The surface that the binder covered was mostly helical, with acidic and basic side chains lying among hydrophobic ones. It belonged to a DUF3077 domain-containing protein from Pseudomonas, and the binder was a 64-residue miniprotein of two helices joined by a loop. All structures and binding outcomes described here were computed predictions, and none came from an assay.

Target sequence: MFTTAFTTFIEEQINLAEQKLHNGKSARLDDVAFGKLGFYLALRRVLEGTSTPEDLGLIEAVNDTLQALKLLDNDETFLAGIKQ

Starting binder: SPEIEALETKIKSAQADIQIDEDLLRMQEDPNSARSRVLRRQLRSAQRILRRLEREYEEAVARA

Modelled complex:
């Protein structure tokens, strides 16, 4: 189970990305915000247990990358609560 | 029941995802852009998730 602080962080990131897309400053900055929005929406679905297989693939790729970089131990996961 | 309450929360979250995608699609100037295509795919996916959750909700209510 994830903390309220982490859940709040995710919602804030979704809102921030959405606000940037609504303000439309430049195509490149909008594409960055769009990428972040997609990631945080997928992450929220994984945390809520409503993920698609594509969402799971994305989060697993991040997890595998962090383990390959030795930022996580091989028995740790990016989202420690995913396996609960 | 905890099962029904959890489903209600997930349904509200799926509805919010649909609203985000619909709002952003309405803002797109080019309906054929890569971003518009991604948004439509996300919208269809969110709608499928919502329909599944609504079925599960109805089944859980029927068991109660």
């Amino acid at each position: 189970m994830f903390t309220t602080a982490f859940t709040t962080f995710i919602e804030e990131q979704i809102n921030l990305a959405e606000q940037k897309l609504h303000n439309g400053k430049s195509a490149r900055l909008d594409d960055v915000a769009f990428g972040k929005l997609g990631f945080y929406l997928a992450l929220r679905r994984v945390l809520e247990g409503t993920s698609t297989p594509e969402d799971l693939g994305l989060i697993e790729a991040v997890n595998d990358t962090l383990q390959a970089l030795k930022l996580l131990d091989n028995d740790e996961t990016f989202l420690a609560g995913i396996k609960q | 029941s905890p099962e029904i309450e959890a489903l209600e929360t997930k349904i509200k979250s799926a509805q919010a995802d649909i609203q985000i995608d619909e709002d952003l699609l309405r803002m797109q100037e080019d309906p054929n852009s890569a971003r518009s295509r991604v948004l439509r795919r996300q919208l269809r996916s969110a709608q499928r998730i919502l329909r599944r959750l609504e079925r599960e909700y109805e089944e859980a209510v029927a068991r109660a």

Each trial made a change to the parent, the best design up to that point.

Trial 1 tested M27K in the binder's first helix. The starting design had no reliable placement on the target, so Met27 had no assignable contacts. With the change applied, binding was predicted to weaken. The variant could not be placed reliably either, which left the cost of trading a hydrophobic side chain for a charged one unexplained.

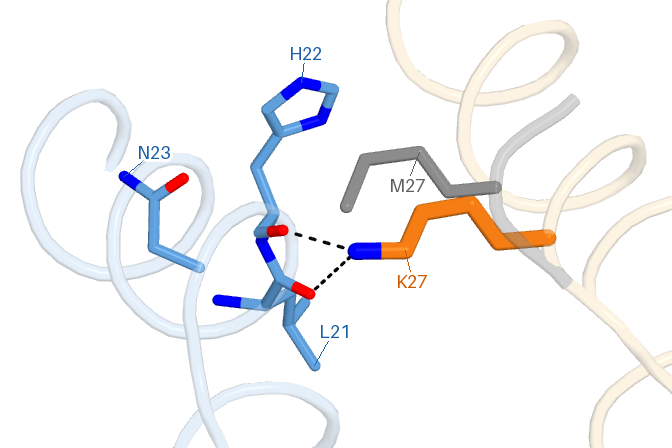
The M27K change, with the old side chain in gray, the new one in orange, and target residues Leu21, His22 and Asn23 in blue. In every panel, a dashed line is a polar contact in that particular model; the text goes by what most predictions agree on, which may be fewer bonds.

Trial 2, S13E, put an acid in place of a small polar residue of the first helix, again with no established partners. In the prediction, the change seemed to hurt binding. The pose remained uncertain, so repulsion from the target's nearby Glu48 was only a possible reason.

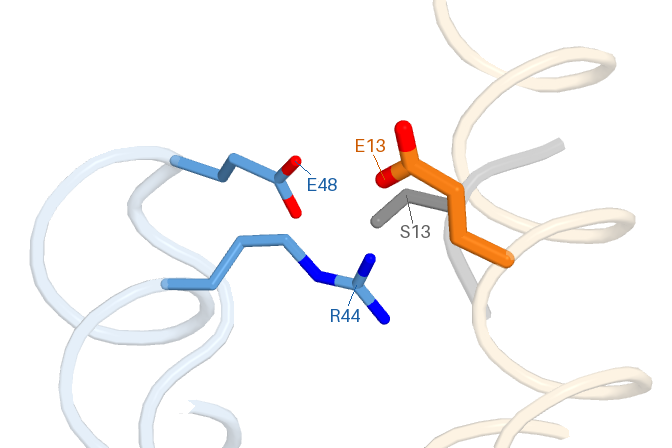
The S13E change beside target residues Arg44 and Glu48.

Trial 3, D17S, removed a negative charge from the same helix, where the contacts of Asp17 were likewise unknown. The computed verdict was a loss of binding. No dependable pose emerged, although an acid here may have suited the target's nearby Arg44 and Arg45. The starting design remained the parent.

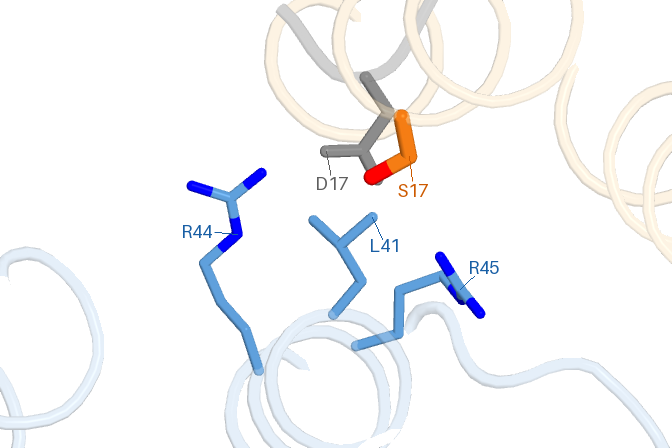
The D17S change with target residues Leu41, Arg44 and Arg45.

Trial 4, A16Q, replaced Ala16, another first-helix residue without assignable contacts. The variant's predicted affinity rose far above the parent's. The binder now took a well-defined pose, in which Gln16 formed a hydrogen bond to the target's Arg44. The amide probably supplied a polar anchor that a methyl group could not, and A16Q was carried forward.

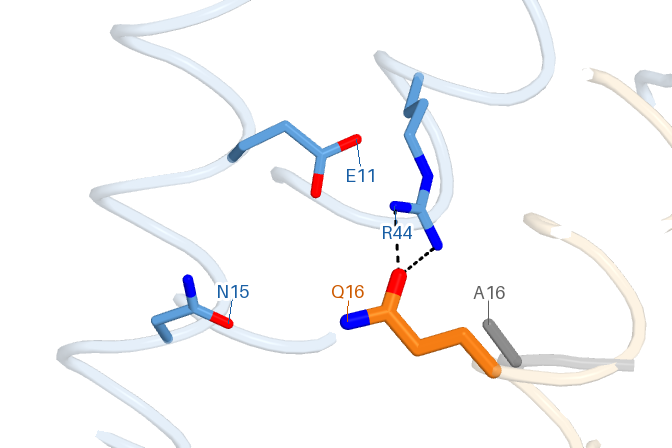
The A16Q change with target residues Glu11, Asn15 and Arg44.

Trial 5, Q16Y, exchanged that glutamine, bonded to Arg44, for an aromatic residue. With tyrosine, the binder was expected to hold the target far less avidly. It no longer had a reliable pose, which suggested that a rigid ring, even one bearing a hydroxyl, could not stand in for the flexible amide.

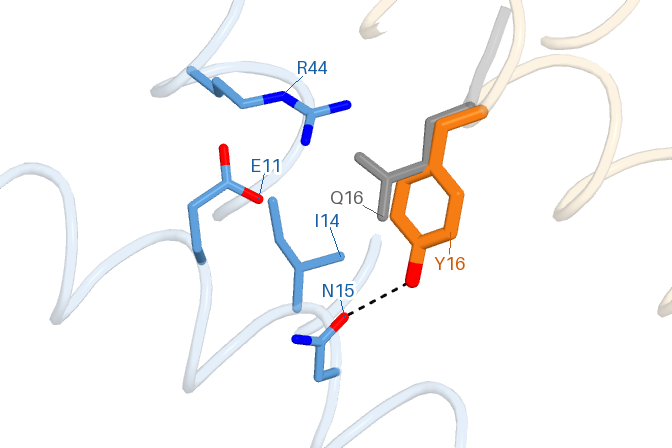
The Q16Y change with target residues Glu11, Ile14, Asn15 and Arg44.

Trial 6, S13H, returned to the binder's Ser13, which in the parent formed a hydrogen bond to the target's Glu48. When histidine was introduced, modelled binding strengthened. His13 hydrogen-bonded to the target's Glu11 as well as Glu48 and rested against Arg44 and Glu48, while the binder's Lys10 gained a hydrogen bond to the Glu48 backbone. The imidazole ring apparently bridged acids that serine was too short to span and that glutamate would have repelled. The parent became S13H+A16Q.

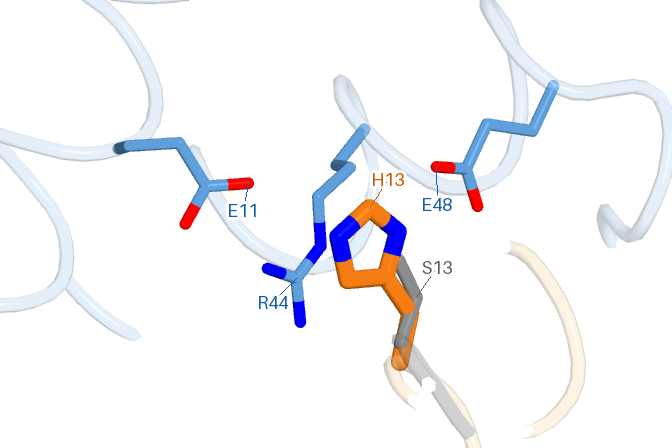
The S13H change among target residues Glu11, Arg44 and Glu48.

Trial 7, Q16W, put tryptophan in place of the glutamine that bonded to the target's Arg44. The change appeared to hurt predicted binding severely. As with tyrosine, the placement of the binder became uncertain. Tryptophan is bulky and has no side-chain oxygen to accept a hydrogen bond from arginine, and either feature may have mattered. Gln16 stayed.

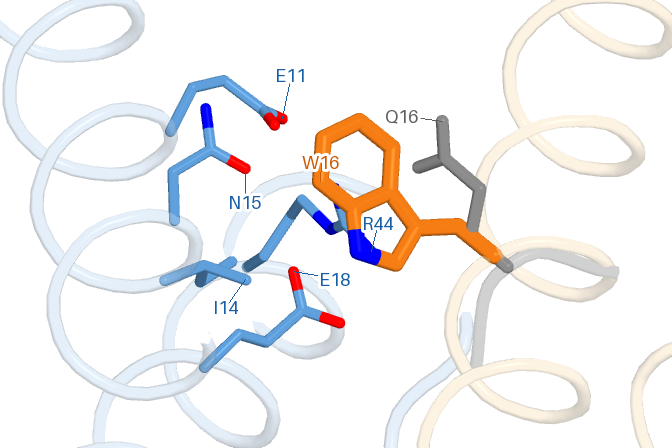
The Q16W variant laid onto the parent's pose, with target residues Glu11, Ile14, Asn15, Glu18 and Arg44.

Trial 8, D17E, lengthened the binder's Asp17, which formed salt bridges with the target's Arg44 and Arg45. The computed call was a gain in binding. Glu17 kept the bridge to Arg45, gave up the one to Arg44, and lay against the target's Leu41. The extra methylene probably added hydrophobic contact while preserving the charge that serine had lacked. The parent became S13H+A16Q+D17E.

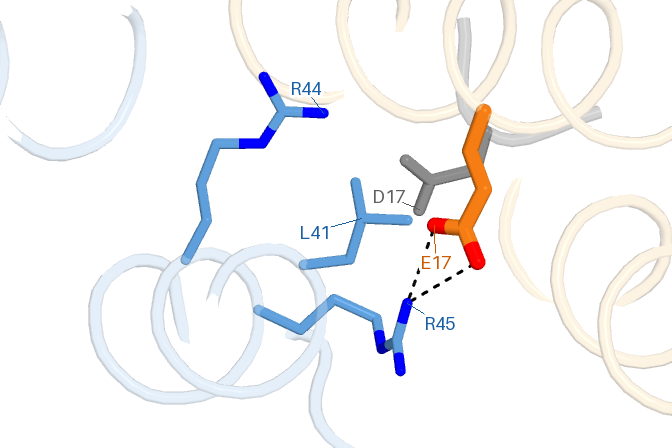
The D17E change with target residues Leu41, Arg44 and Arg45.

Trial 9, L39Y, moved to the second helix, where Leu39 rested on the target's Phe34. The variant's predicted affinity sank below the parent's. Tyr39 still touched Phe34, so the contacts did not explain the decline, though the larger, more polar ring may have fitted less comfortably. Leucine was retained.

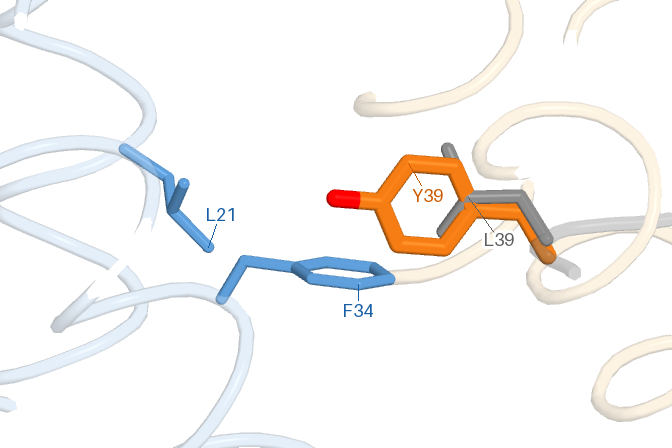
The L39Y change beside target residues Leu21 and Phe34.

Trial 10, Q42D, altered a second-helix glutamine that made no consistent contact with the target. With aspartate there, the binder was predicted to bind far less avidly. Its pose could no longer be trusted, although no direct contact of Gln42 accounted for this. Aspartate is a poor helix former and may have unsettled the helix, or its charge may have been unwelcome. The change was dropped.

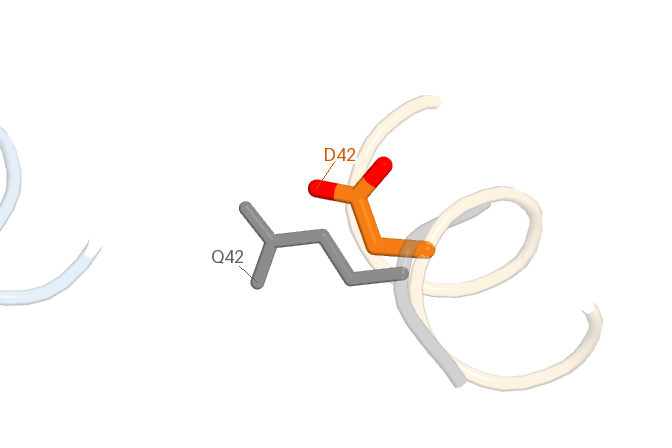
The Q42D variant laid onto the parent's pose, with no target residue close enough to be drawn.

Trial 11, R35I, replaced an arginine early in the second helix. Arg35 formed a salt bridge with the target's Asp31, hydrogen-bonded to the backbone of Asp30, and lay against Asp30 and Phe34. With isoleucine in its place, binding was expected to weaken. Ile35 touched only the target's Leu29. Elsewhere, the binder's Glu17 and Asp23 gained packing against the target's Arg45 and His22, respectively, but this apparently did not repay the loss of a long, positive side chain at an acidic patch. Arg35 stayed.

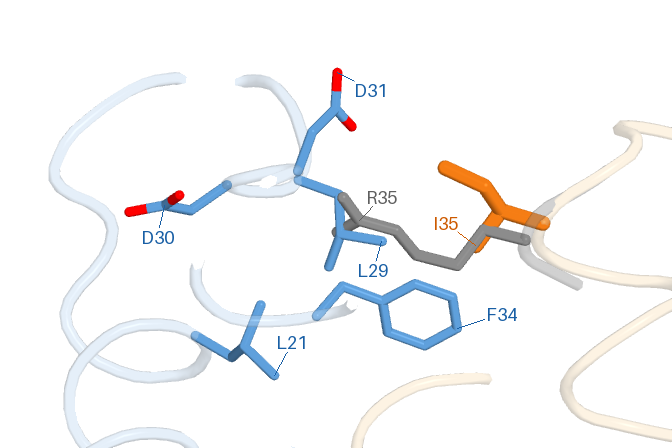
The R35I change with target residues Leu21, Leu29, Asp30, Asp31 and Phe34.

Trial 12, D21Y, changed the binder's Asp21, a first-helix residue with no lasting target contact. In the model, the change seemed about neutral for binding. Tyr21 reached the target's Leu41, and the binder's Glu17 gained packing against Arg45. These contacts were perhaps too peripheral to matter, and the parent stood.

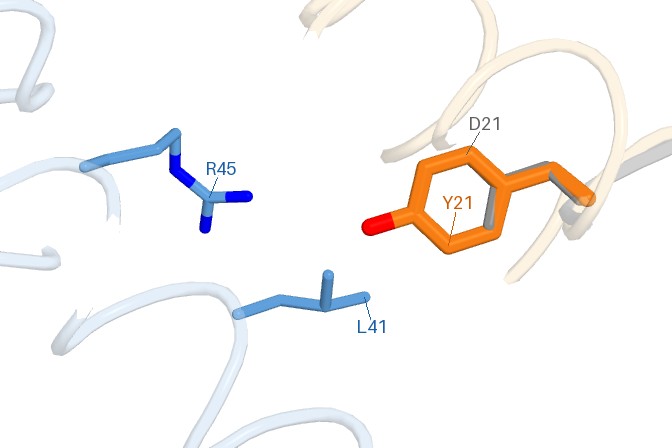
The D21Y change beside target residues Leu41 and Arg45.

Trial 13, L24Y, enlarged Leu24 of the first helix, which packed against the target's Leu21. The predicted result was a loss of binding. Tyr24 touched the target's Leu21, Leu29, Phe34 and Leu37, and the binder's Gln16 gained hydrogen bonds to Asn15 and Glu18, along with packing against the latter. The binder's Asp23 also escaped the like charge of Glu18. However, its Met27 lost contact with the target's His22, and its Val38 with Phe34. The larger ring probably shifted the binder, creating contacts at the expense of better-fitting ones, and leucine was kept.

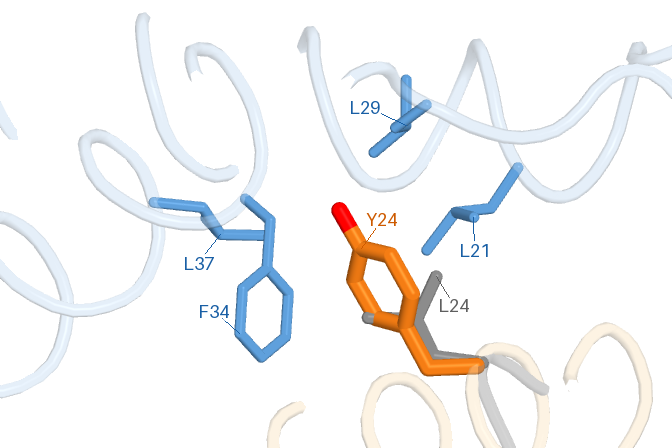
The L24Y change, with the parent laid onto the new pose, among target residues Leu21, Leu29, Phe34 and Leu37.

Trial 14, V38L, added a carbon to Val38 of the second helix, which leaned on the target's Phe34. The variant's predicted affinity stayed roughly level with the parent's. Leu38 met the same ring, and the binder's Glu17 gained packing against the target's Arg45. Either aliphatic side chain seemed adequate, and valine remained.

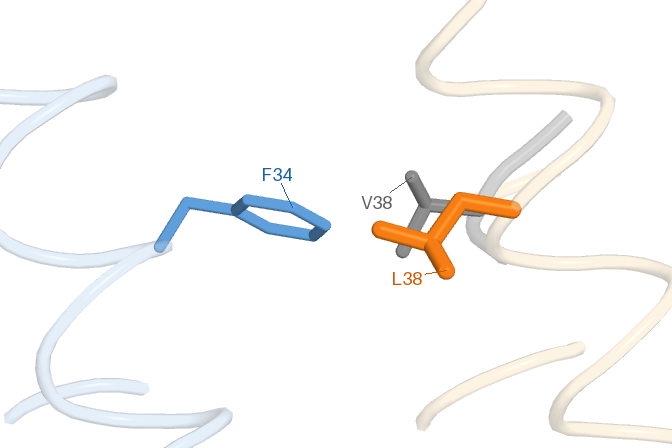
The V38L change beside target residue Phe34.

Trial 15, N32D, introduced a charge into the binder's loop, where Asn32 had no regular partner on the target. With this change, the binder was expected to bind much as before. Asp32 found no partner either, which probably explained the indifference, and it was not adopted.

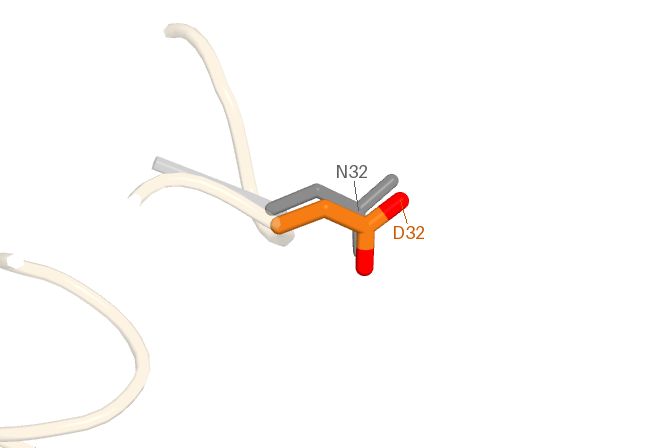
The N32D change, with no target residue close enough to be drawn.

Trial 16, S36T, added a methyl group to Ser36, a second-helix residue without persistent target contacts. When it was applied, modelled binding remained about the same. Thr36 also stayed clear of the target. A backbone hydrogen bond appeared between the binder's His13 and the target's Arg44, but it brought no evident benefit, and the parent was retained.

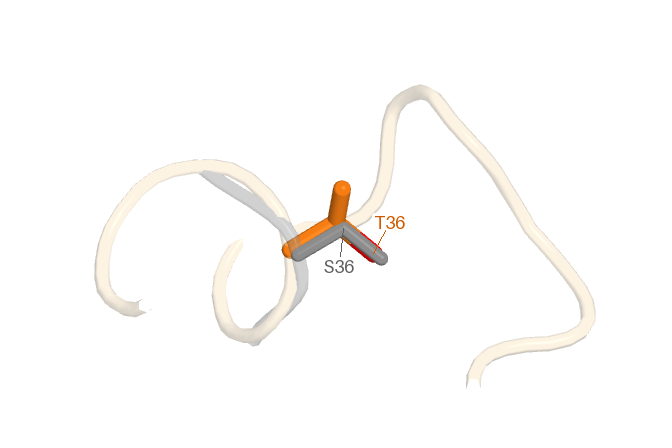
The S36T change, with no target residue near enough to be shown.

The best design overall was S13H+A16Q+D17E. It was predicted to bind far better than the starting design, and its interface was modelled with confidence.

Final binder: SPEIEALETKIKHAQQEIQIDEDLLRMQEDPNSARSRVLRRQLRSAQRILRRLEREYEEAVARA

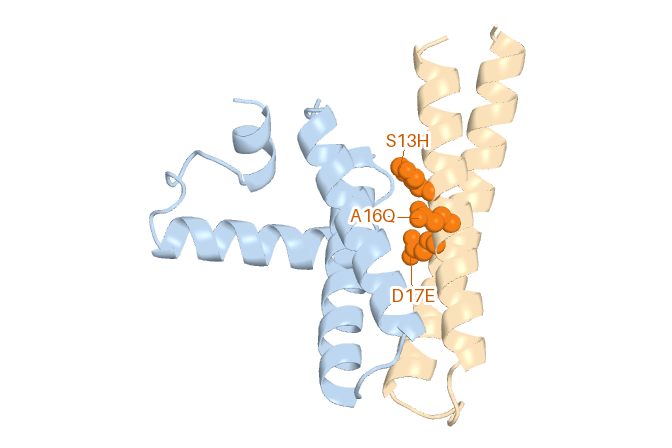
The whole final complex, with the target in pale blue, the binder in pale orange, and the side chains of S13H+A16Q+D17E as orange spheres.

The predictions favored a binder whose first helix met the target's charged residues with polar side chains of suitable reach. Glutamine at binder position 16, bonded to Arg44, gave the largest predicted gain. Histidine at 13 linked the target's Glu11 and Glu48, supported by the binder's Lys10, and glutamate at 17 paired with the target's Arg45 while covering Leu41. On the second helix, the models preferred arginine at 35 against the target's Asp30 and Asp31.

Around the target's Leu21, His22 and Phe34, they favored nonaromatic hydrophobic residues on the binder: leucine at 24 and 39, methionine at 27, and valine or leucine at 38. The binder's Ile20, Arg41 and Leu53 met the target's Glu18, Glu54 and Thr50, respectively, but were never varied, nor was its Asp23, which remained close to the like-charged Glu18.

The predictions argued against tyrosine or tryptophan at binder position 16, tyrosine at 24 or 39, glutamate at 13, lysine at 27, aspartate at 42, and removal of the charge at 17 or 35. A larger side chain that touched more of this target did not necessarily improve predicted binding; the gains came where both length and chemistry appeared to match the residues opposite.